# Reading an antibody Fv interface with a RING-type E3 ubiquitin transferase

The target is a RING-type E3 ubiquitin transferase, possibly a single domain of it: MHLSAQANEASSPSQDLSDLPMEEQLRRLQEERTCKVCMDKEVNMVFIPCGHLVVCKECAPSLRKCPICRGLVKGTVRTFLS

The starting Fv, with VH and VL each numbered sequentially, is: VH: EVQLVESGGGLVQPGGSLRLSCAASGFTDSILSMHWVRQAPGKGLEWVASIDLITGRTYYADSVKGRFTISADTSKNTAYLQMNSLRAEDTAVYYCARVDEILALVYWGQGTLVTVSS VL: DIQMTQSPSSLSASVGDRVTITCRASQSYILFLAWYQQKPGKAPKLLIYSASNLQSGVPSRFSGSRSGTDFTLTISSLQPEDFATYYCQQSNSLPHTFGQGTKVEIK

Co-folded model of the target and the binder:
């Protein structure tokens, strides 16, 4: 699962990720997938009903509203890559 | 109402130490982390340190890493910044601020001045 | 580290003018960008969070937008109380970084 559904992304004029040294590519990908509350764990909880993925399991209960859309969080679902 | 009150600033010689306190009151339970942000005279804002109130993990700017220690006592609703090996470039107003669930620094204290001078 | 390059560093404008301040991020995928207003001798005050959301109690003449890595704060009709310095800040990644600030002076 990726954060791409929430990206308000246009192509960045600064850099194409594939042009960076491998260590920098890994660091930027890790930052993208890091929980925005604790800055430590990987994101893995989808908020219901809005569908946003921005927090880890440990931090999800601390949020009553989605930090992206401010929609009320009515439930959470853990994501798994398959 | 939410209040953050800093204390502990003052004049100190280079190499000295100070401990800043940030006492919180009236806050809601949506506060996720405590931060210290400083502003040197006539300069912009610089993030210094933060503590995640959920996990207890701490984070530092490179300019202070190894010299400053952030901590929190949740039973007293107080965060601290222990500043050691102070340098002239650490002279600033130090603000404490708290992040809530919108993931922004919503609550700020009024700041405490730290002056590092011979 | 993500650098936030803020421009202009200062500007002078008259009451009623439309004012635009820009912040450019050195990396993409910034979701959590905030704008703060700071008046002399006071702590910063949050205006905009998540690039475009107006904080409660902030006048509707303030707005935020983004295009790629460019983030913009707009004051649609400058008022005398808007004399201040404005900062952007990203909170997507550590260290959390501020722009250098834009001082808005009333002409």
């Amino acid at each position: 699962m990726h954060l791409s559904a929430q990206a308000n992304e246009a192509s960045s004029p600064s850099q194409d990720l594939s042009d960076l040294p491998m260590e920098e590519q890994l660091r930027r990908l890790q930052e993208e997938r890091t929980c925005k509350v604790c800055m430590d764990k990987e994101v893995n909880m989808v908020f219901i009903p809005c569908g946003h993925l921005v927090v880890c399991k440990e931090c999800a209960p601390s949020l009553r509203k989605c930090p992206i859309c401010r929609g009320l969080v009515k439930g959470t679902v853990r994501t798994f890559l398959s | 109402e939410v209040q953050l009150v800093e204390s502990g600033g003052g004049l100190v010689q280079p190499g000295g130490s100070l401990r800043l306190s940030c006492a919180a009151s009236g806050f809601t339970d949506s506060i996720l982390s405590m931060h210290w942000v400083r502003q040197a005279p006539g300069k912009g804002l610089e993030w210094v340190a933060s503590i995640d109130l959920i996990t207890g993990r701490t984070y530092y700017a490179d300019s202070v890493k190894g010299r400053f220690t952030i901590s929190a006592d949740t039973s007293k609703n107080t965060a601290y910044l222990q500043m050691n090996s102070l340098r002239a470039e650490d002279t600033a107003v130090y603000y404490c601020a708290r992040v809530d669930e919108i993931l922004a620094l919503v609550y700020w204290g009024q700041g405490t001045l730290v002056t590092v001078s011979s | 580290d993500i650098q936030m390059t803020q421009s202009p560093s200062s500007l002078s404008a008259s009451v009623g003018d439309r004012v635009t301040i820009t912040c450019r991020a050195s990396q993409s995928y910034i979701l959590f960008l905030a704008w703060y207003q700071q008046k002399p001798g006071k702590a910063p005050k949050l205006l905009i969070y998540s690039a475009s959301n107006l904080q409660s109690g902030v006048p509707s003449r303030f707005s935020g937008s983004r295009s790629g890595t460019d983030f913009t704060l707009t004051i649609s009709s400058l008022q005398p109380e808007d004399f201040a310095t404005y900062y952007c800040q990203q909170s997507n990644s550590l260290p959390h970084t501020f722009g250098q600030g834009t001082k808005v002076e009333i002409k």

All structures and binding effects described here are predicted by computation rather than measured.

## VH Leu103Trp and VL Ser93Gly

Q: How does VH Leu103Trp with VL Ser93Gly compare with the start?

A: It is a poorer predicted binder, so the start remains the current lead. VH Leu103 in CDR-H3 rests against target Lys36 and Pro67, while VL Ser93 in CDR-L3 grazes target Glu31 and Met39. Tryptophan may be too bulky, but the variant has no reliable pose to confirm this.

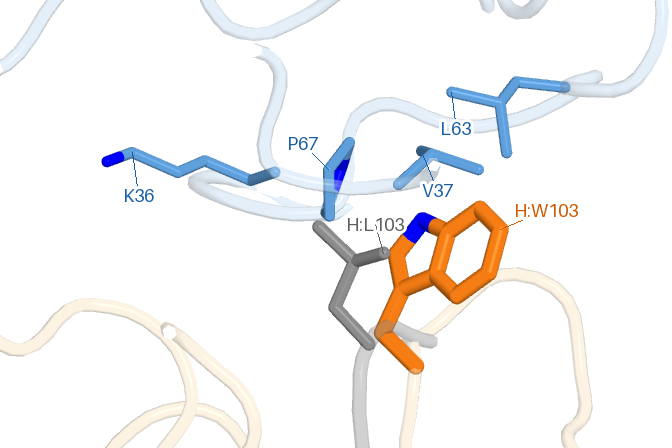
VH Leu103Trp is shown with the old side chain in gray, the new in orange, and target Lys36, Val37, Leu63 and Pro67 in blue. Dashes in these pictures mark polar contacts in a single prediction; the text goes by what most predictions agree on, which may be fewer bonds.

## VH Leu103Phe and VL Ser91Gly

Q: What follows from VH Leu103Phe with VL Ser91Gly?

A: The pair is expected to reduce affinity and is dropped. A rigid ring replaces the leucine beside target Lys36 and Pro67, and CDR-L3 loses a serine that brushes target Met39. The new arrangement is uncertain, so either crowding or a looser loop could be responsible.

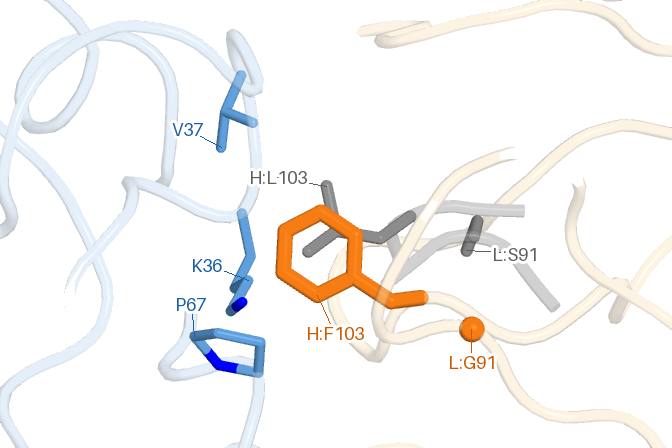
VH Leu103Phe and VL Ser91Gly appear with target Lys36, Val37 and Pro67.

## VH Thr55Met and VL Asn92Tyr

Q: How does a variant with VH Thr55Met and VL Asn92Tyr fare?

A: It is expected to be a stronger binder and becomes the current lead. In CDR-H2, VH Thr55 only skims target Cys38, whereas the longer methionine reaches target Lys41 and Glu58. VL Tyr92 in CDR-L3 retains the backbone hydrogen bond to target Lys36 and adds packing against that lysine and target Glu31.

Elsewhere, VH Ile54 meets target Cys59 and VH Tyr59 engages target Met39, although VL Tyr29 leaves target Glu32. Broader packing probably helps, but neither change can be credited alone.

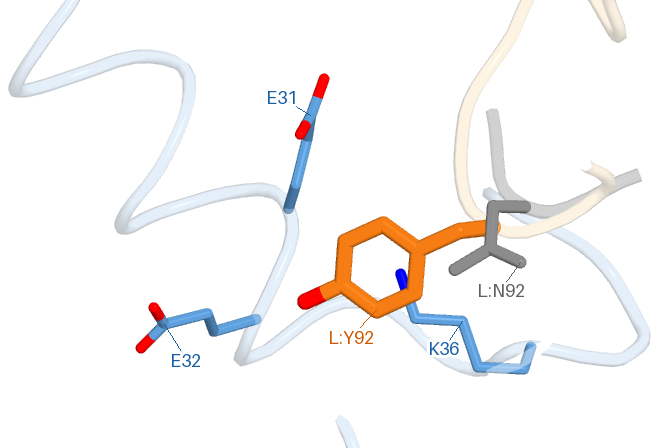
VL Asn92Tyr is drawn with target Glu31, Glu32 and Lys36.

## VH Arg57Asn and VH Ile102Tyr

Q: What do VH Arg57Asn and VH Ile102Tyr do together?

A: They are expected to reduce affinity greatly, and neither is kept. VH Arg57 in CDR-H2 forms a salt bridge with target Asp40, and VH Ile102 in CDR-H3 lies against target Arg70. No dependable pose emerges, but neutral asparagine cannot supply that charge pairing, and tyrosine may fit poorly.

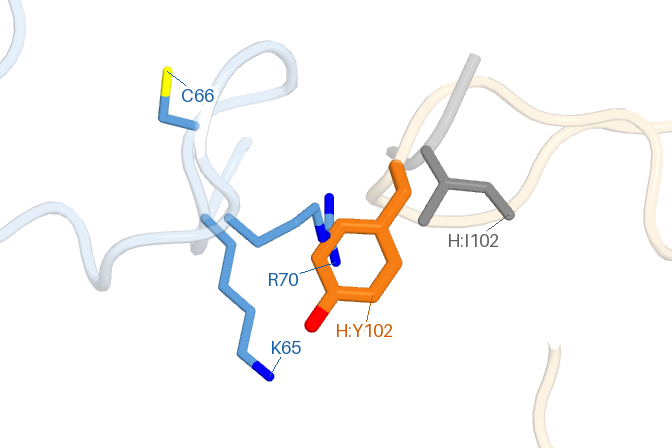
VH Ile102Tyr is overlaid on the earlier design's pose, with target Lys65, Cys66 and Arg70.

## VL Ser28Lys and VL Tyr92Ile

Q: Where does VL Ser28Lys with VL Tyr92Ile leave the design?

A: By the model it is less likely to bind, so the current lead stands. VL Ser28 in CDR-L1 lies just within reach of target Arg28, which might repel a lysine. Isoleucine may also cover target Glu31 and Lys36 less well than tyrosine. Without a trustworthy pose, both ideas are tentative.

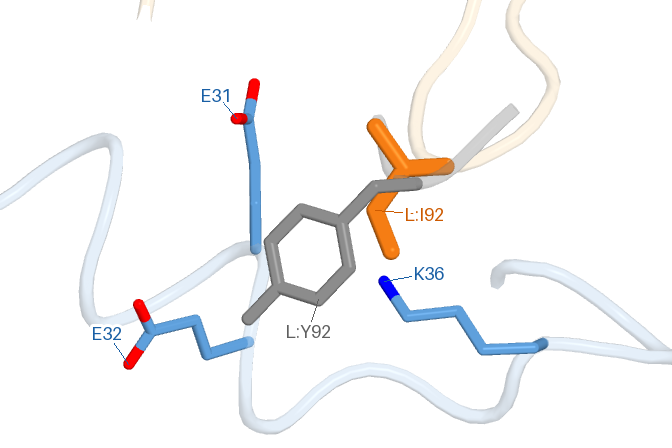
VL Tyr92Ile is shown with target Glu31, Glu32 and Lys36.

## VL Phe32Thr and VL Leu94Arg

Q: What is the effect of VL Phe32Thr with VL Leu94Arg?

A: This variant is a far poorer predicted binder and is set aside. VL Phe32 in CDR-L1 covers target Lys36, Val54, Pro67 and Ile68, while VL Leu94 in CDR-L3 meets target Met39. The variant cannot be placed reliably, but small threonine and charged arginine seem ill suited to these largely nonpolar surfaces.

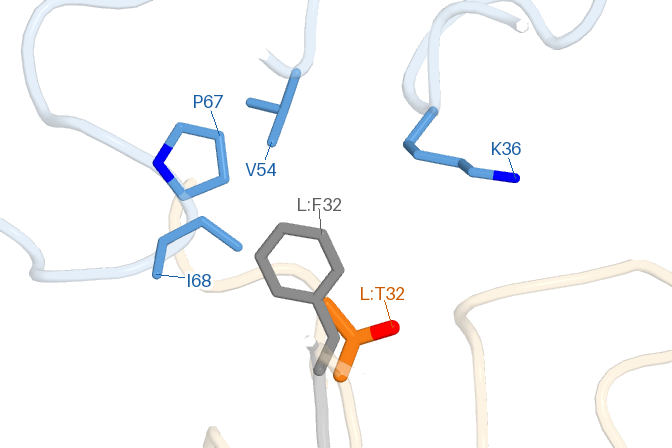
VL Phe32Thr appears with target Lys36, Val54, Pro67 and Ile68.

## VL Ser93Ala and VL Leu94Ile

Q: How do VL Ser93Ala and VL Leu94Ile in CDR-L3 affect the design?

A: They are expected to enhance affinity, and both carry forward. Alanine gives up serine's hydrogen bond to target Glu31 but stays against it, and isoleucine takes over leucine's contact with target Met39. These contacts do not explain the gain.

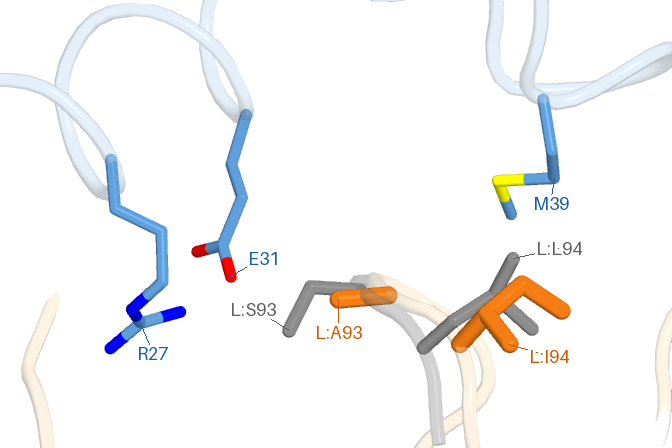
VL Ser93Ala and VL Leu94Ile are drawn with target Arg27, Glu31 and Met39.

## VH Glu101Trp and VL Phe32Met

Q: What happens with VH Glu101Trp and VL Phe32Met?

A: A much weaker binder is expected, and the current lead is unchanged. VH Glu101 in CDR-H3 hydrogen-bonds to the backbone of target Arg64 and Lys65, and through its own backbone to target Arg70. Tryptophan removes an acid from this basic stretch, while methionine removes the ring covering target Lys36, Pro67 and Ile68. Either loss could matter, though the new pose is unresolved.

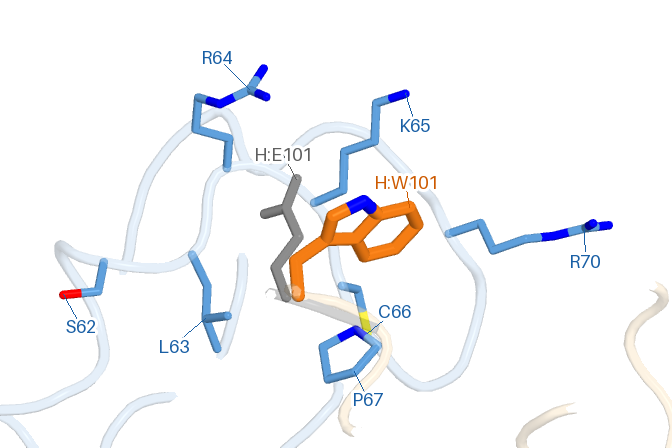
VH Glu101Trp is shown with target Ser62 through Pro67 and Arg70.

## VH Ile54Met and VH Leu103His

Q: How does VH Ile54Met with VH Leu103His compare with the current lead?

A: The model makes it far less likely to bind, so both changes are discarded. VH Ile54 in CDR-H2 sits against target Cys59, and VH Leu103 against target Pro67. Polar histidine may suit the proline ring poorly, but the pose is uncertain and methionine could also contribute.

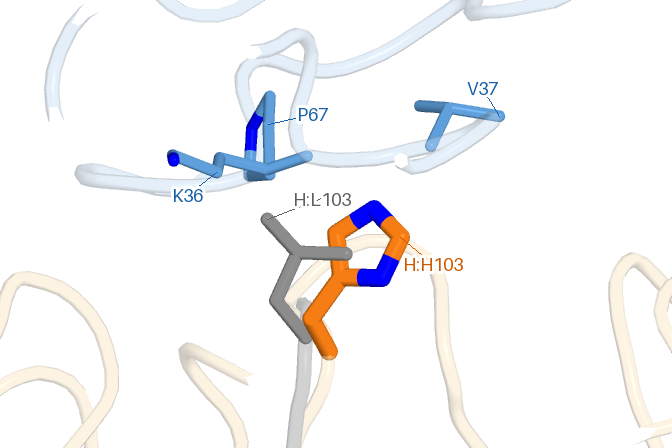
VH Leu103His appears with target Lys36, Val37 and Pro67.

## VH Asp52Leu and VH Leu103Ala

Q: What comes of combining VH Asp52Leu and VH Leu103Ala?

A: Affinity is expected to fall sharply, and the current lead stays. VH Asp52 in CDR-H2 contacts target Cys38, where leucine might fit awkwardly. Alanine may be too short to reach target Pro67 as VH Leu103 does. No reliable structure distinguishes these possibilities.

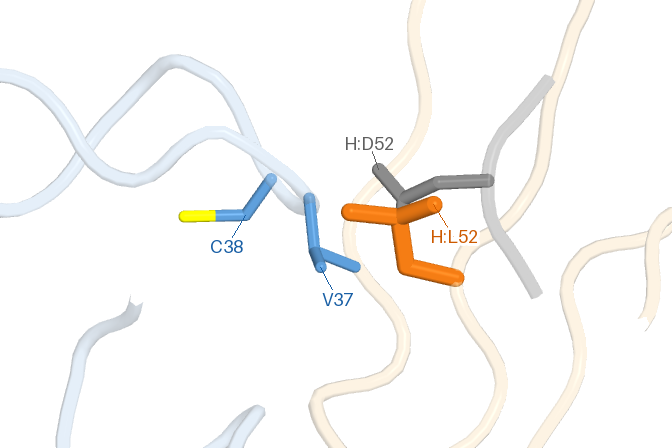
VH Asp52Leu is drawn with target Val37 and Cys38.

## VH Arg57Phe and VL Leu31Trp

Q: How does the design respond to VH Arg57Phe and VL Leu31Trp?

A: It becomes a much poorer predicted binder, so neither is retained. Phenylalanine cannot reproduce the salt bridge to target Asp40, and tryptophan greatly enlarges a CDR-L1 residue that just grazes target Ile68. The pose is unsettled, but a lost salt bridge would fit both variants that replace VH Arg57.

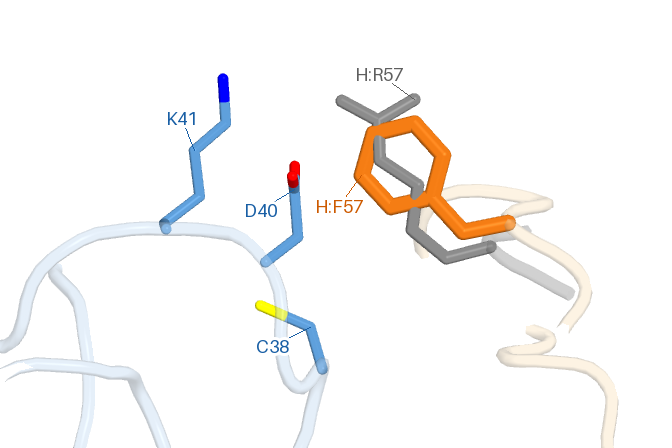
VH Arg57Phe is overlaid on the earlier design's pose, with target Cys38, Asp40 and Lys41.

## VH Asp52Val and VL Asn53Phe

Q: What results from VH Asp52Val with VL Asn53Phe?

A: The variant is a better predicted binder and becomes the current lead. Valine preserves the contact with target Cys38 using a compact, uncharged side chain. In CDR-L2, VL Asn53 has no steady partner, whereas phenylalanine lies against target Cys69 and Arg70.

VH Met55 also regains contact with target Lys41, and VH Arg57 is no longer near that lysine's like charge. Added packing and reduced repulsion may both contribute.

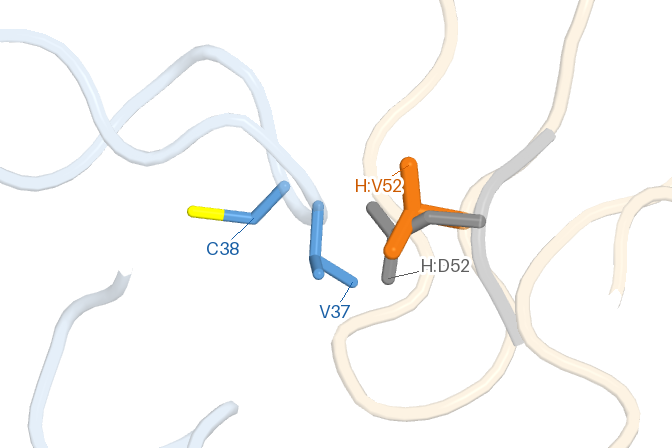
VH Asp52Val is shown with target Val37 and Cys38.

## VL Phe32Asn and VL Tyr92His

Q: What do VL Phe32Asn and VL Tyr92His mean for binding?

A: They are expected to reduce affinity substantially and are not kept. Asparagine loses phenylalanine's contacts with target Pro67 and Ile68 and only brushes target Lys36. Histidine keeps the backbone hydrogen bond to that lysine but loses the packing. VL Leu31 now meets target Lys36 and Ile68, apparently without making up the difference.

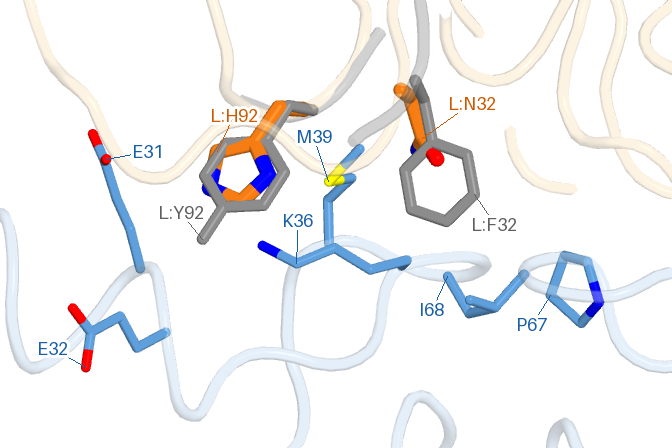
VL Tyr92His and VL Phe32Asn appear with target Glu31, Glu32, Lys36, Met39, Pro67 and Ile68.

## VL Leu31Tyr and VL Phe32Leu

Q: How do VL Leu31Tyr and VL Phe32Leu fare together?

A: By the model this variant is more likely to bind, and it takes over as the current lead. VL Leu32 keeps only the contact with target Lys36, but VL Tyr31 covers target Lys36, Pro67 and Ile68, where its predecessor hardly reached. The neighboring ring seems to inherit phenylalanine's job, which may explain why replacing VL Phe32 is tolerated here.

The VL Ser26 backbone also gains a hydrogen bond to target Arg28, while VH Glu101 loses its bond to target Lys65.

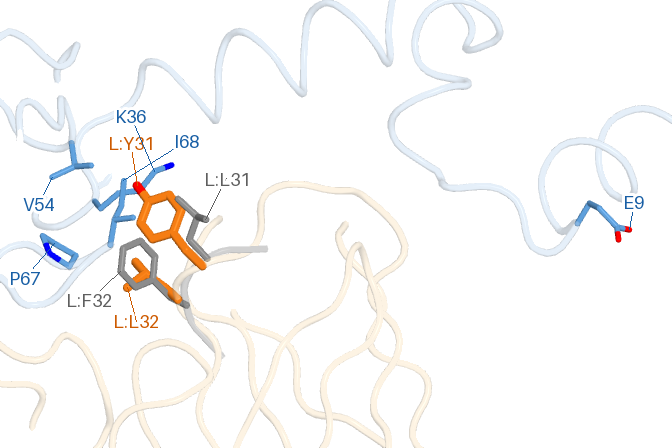
VL Leu31Tyr and VL Phe32Leu are drawn with target Glu9, Lys36, Val54, Pro67 and Ile68.

## VH Asp100Thr and VL Tyr29Asn

Q: What is the effect of VH Asp100Thr with VL Tyr29Asn?

A: A stronger binder is expected, and both changes are kept. Neither aspartate nor threonine at VH 100 in CDR-H3 contacts the target steadily. In CDR-L1, VL Tyr29 has no steady partner either, and asparagine only skims target Leu3 and Glu32. Such faint contacts leave the improvement unexplained.

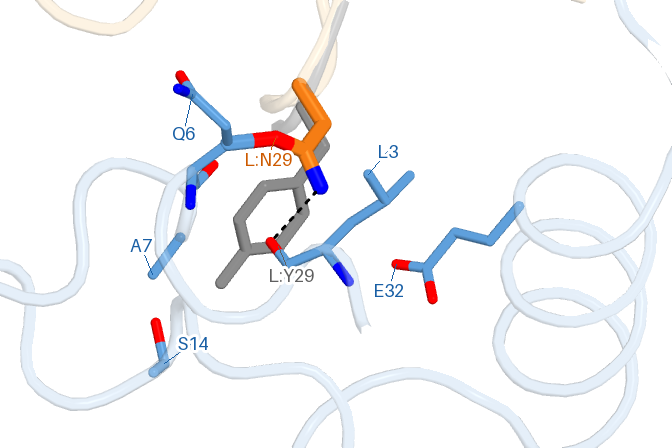
VL Tyr29Asn is shown with target Leu3, Gln6, Ala7, Ser14 and Glu32.

## The resulting design

The best design overall carries VH Asp52Val, Thr55Met and Asp100Thr, with VL Tyr29Asn, Leu31Tyr, Phe32Leu, Asn53Phe, Asn92Tyr, Ser93Ala and Leu94Ile. It is a far better predicted binder than the start, and its interface is modelled with confidence.

Its sequence is: VH: EVQLVESGGGLVQPGGSLRLSCAASGFTDSILSMHWVRQAPGKGLEWVASIVLIMGRTYYADSVKGRFTISADTSKNTAYLQMNSLRAEDTAVYYCARVTEILALVYWGQGTLVTVSS VL: DIQMTQSPSSLSASVGDRVTITCRASQSNIYLLAWYQQKPGKAPKLLIYSASFLQSGVPSRFSGSRSGTDFTLTISSLQPEDFATYYCQQSYAIPHTFGQGTKVEIK

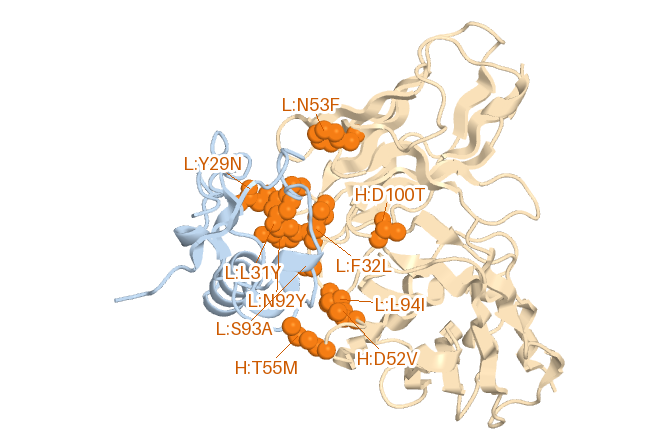
The whole final complex shows the target in pale blue and the binder in pale orange, with side chains that differ from the start as orange spheres.

## What this target wants from a binder

The predictions favor an aromatic ring over target Lys36, Val54, Pro67 and Ile68, supplied by VL Phe32 or, preferably, VL Tyr31 beside VL Leu32. VL Tyr92 adds packing and a backbone hydrogen bond at target Lys36, while VL Tyr49, VL Phe53 and VH Ile102 gather around target Arg70.

Nonpolar side chains of suitable size are favored nearby: VH Leu103 on target Pro67, VH Val52 on target Cys38, VH Ile54 on target Cys59 and VL Ile94 on target Met39, with the longer VH Met55 reaching target Lys41 and Glu58. The main polar anchors appear to be VH Arg57 at target Asp40, VH Glu101 at the target Arg64 backbone, and VH Tyr59 at the backbone of target Cys38 and Met39.

The predictions disfavor replacing those charged anchors, putting rings or alanine at VH 103, placing arginine at VL 94, and removing the VL 32 ring without a neighboring substitute. Because every variant pairs its changes, each preference for a single position remains an inference.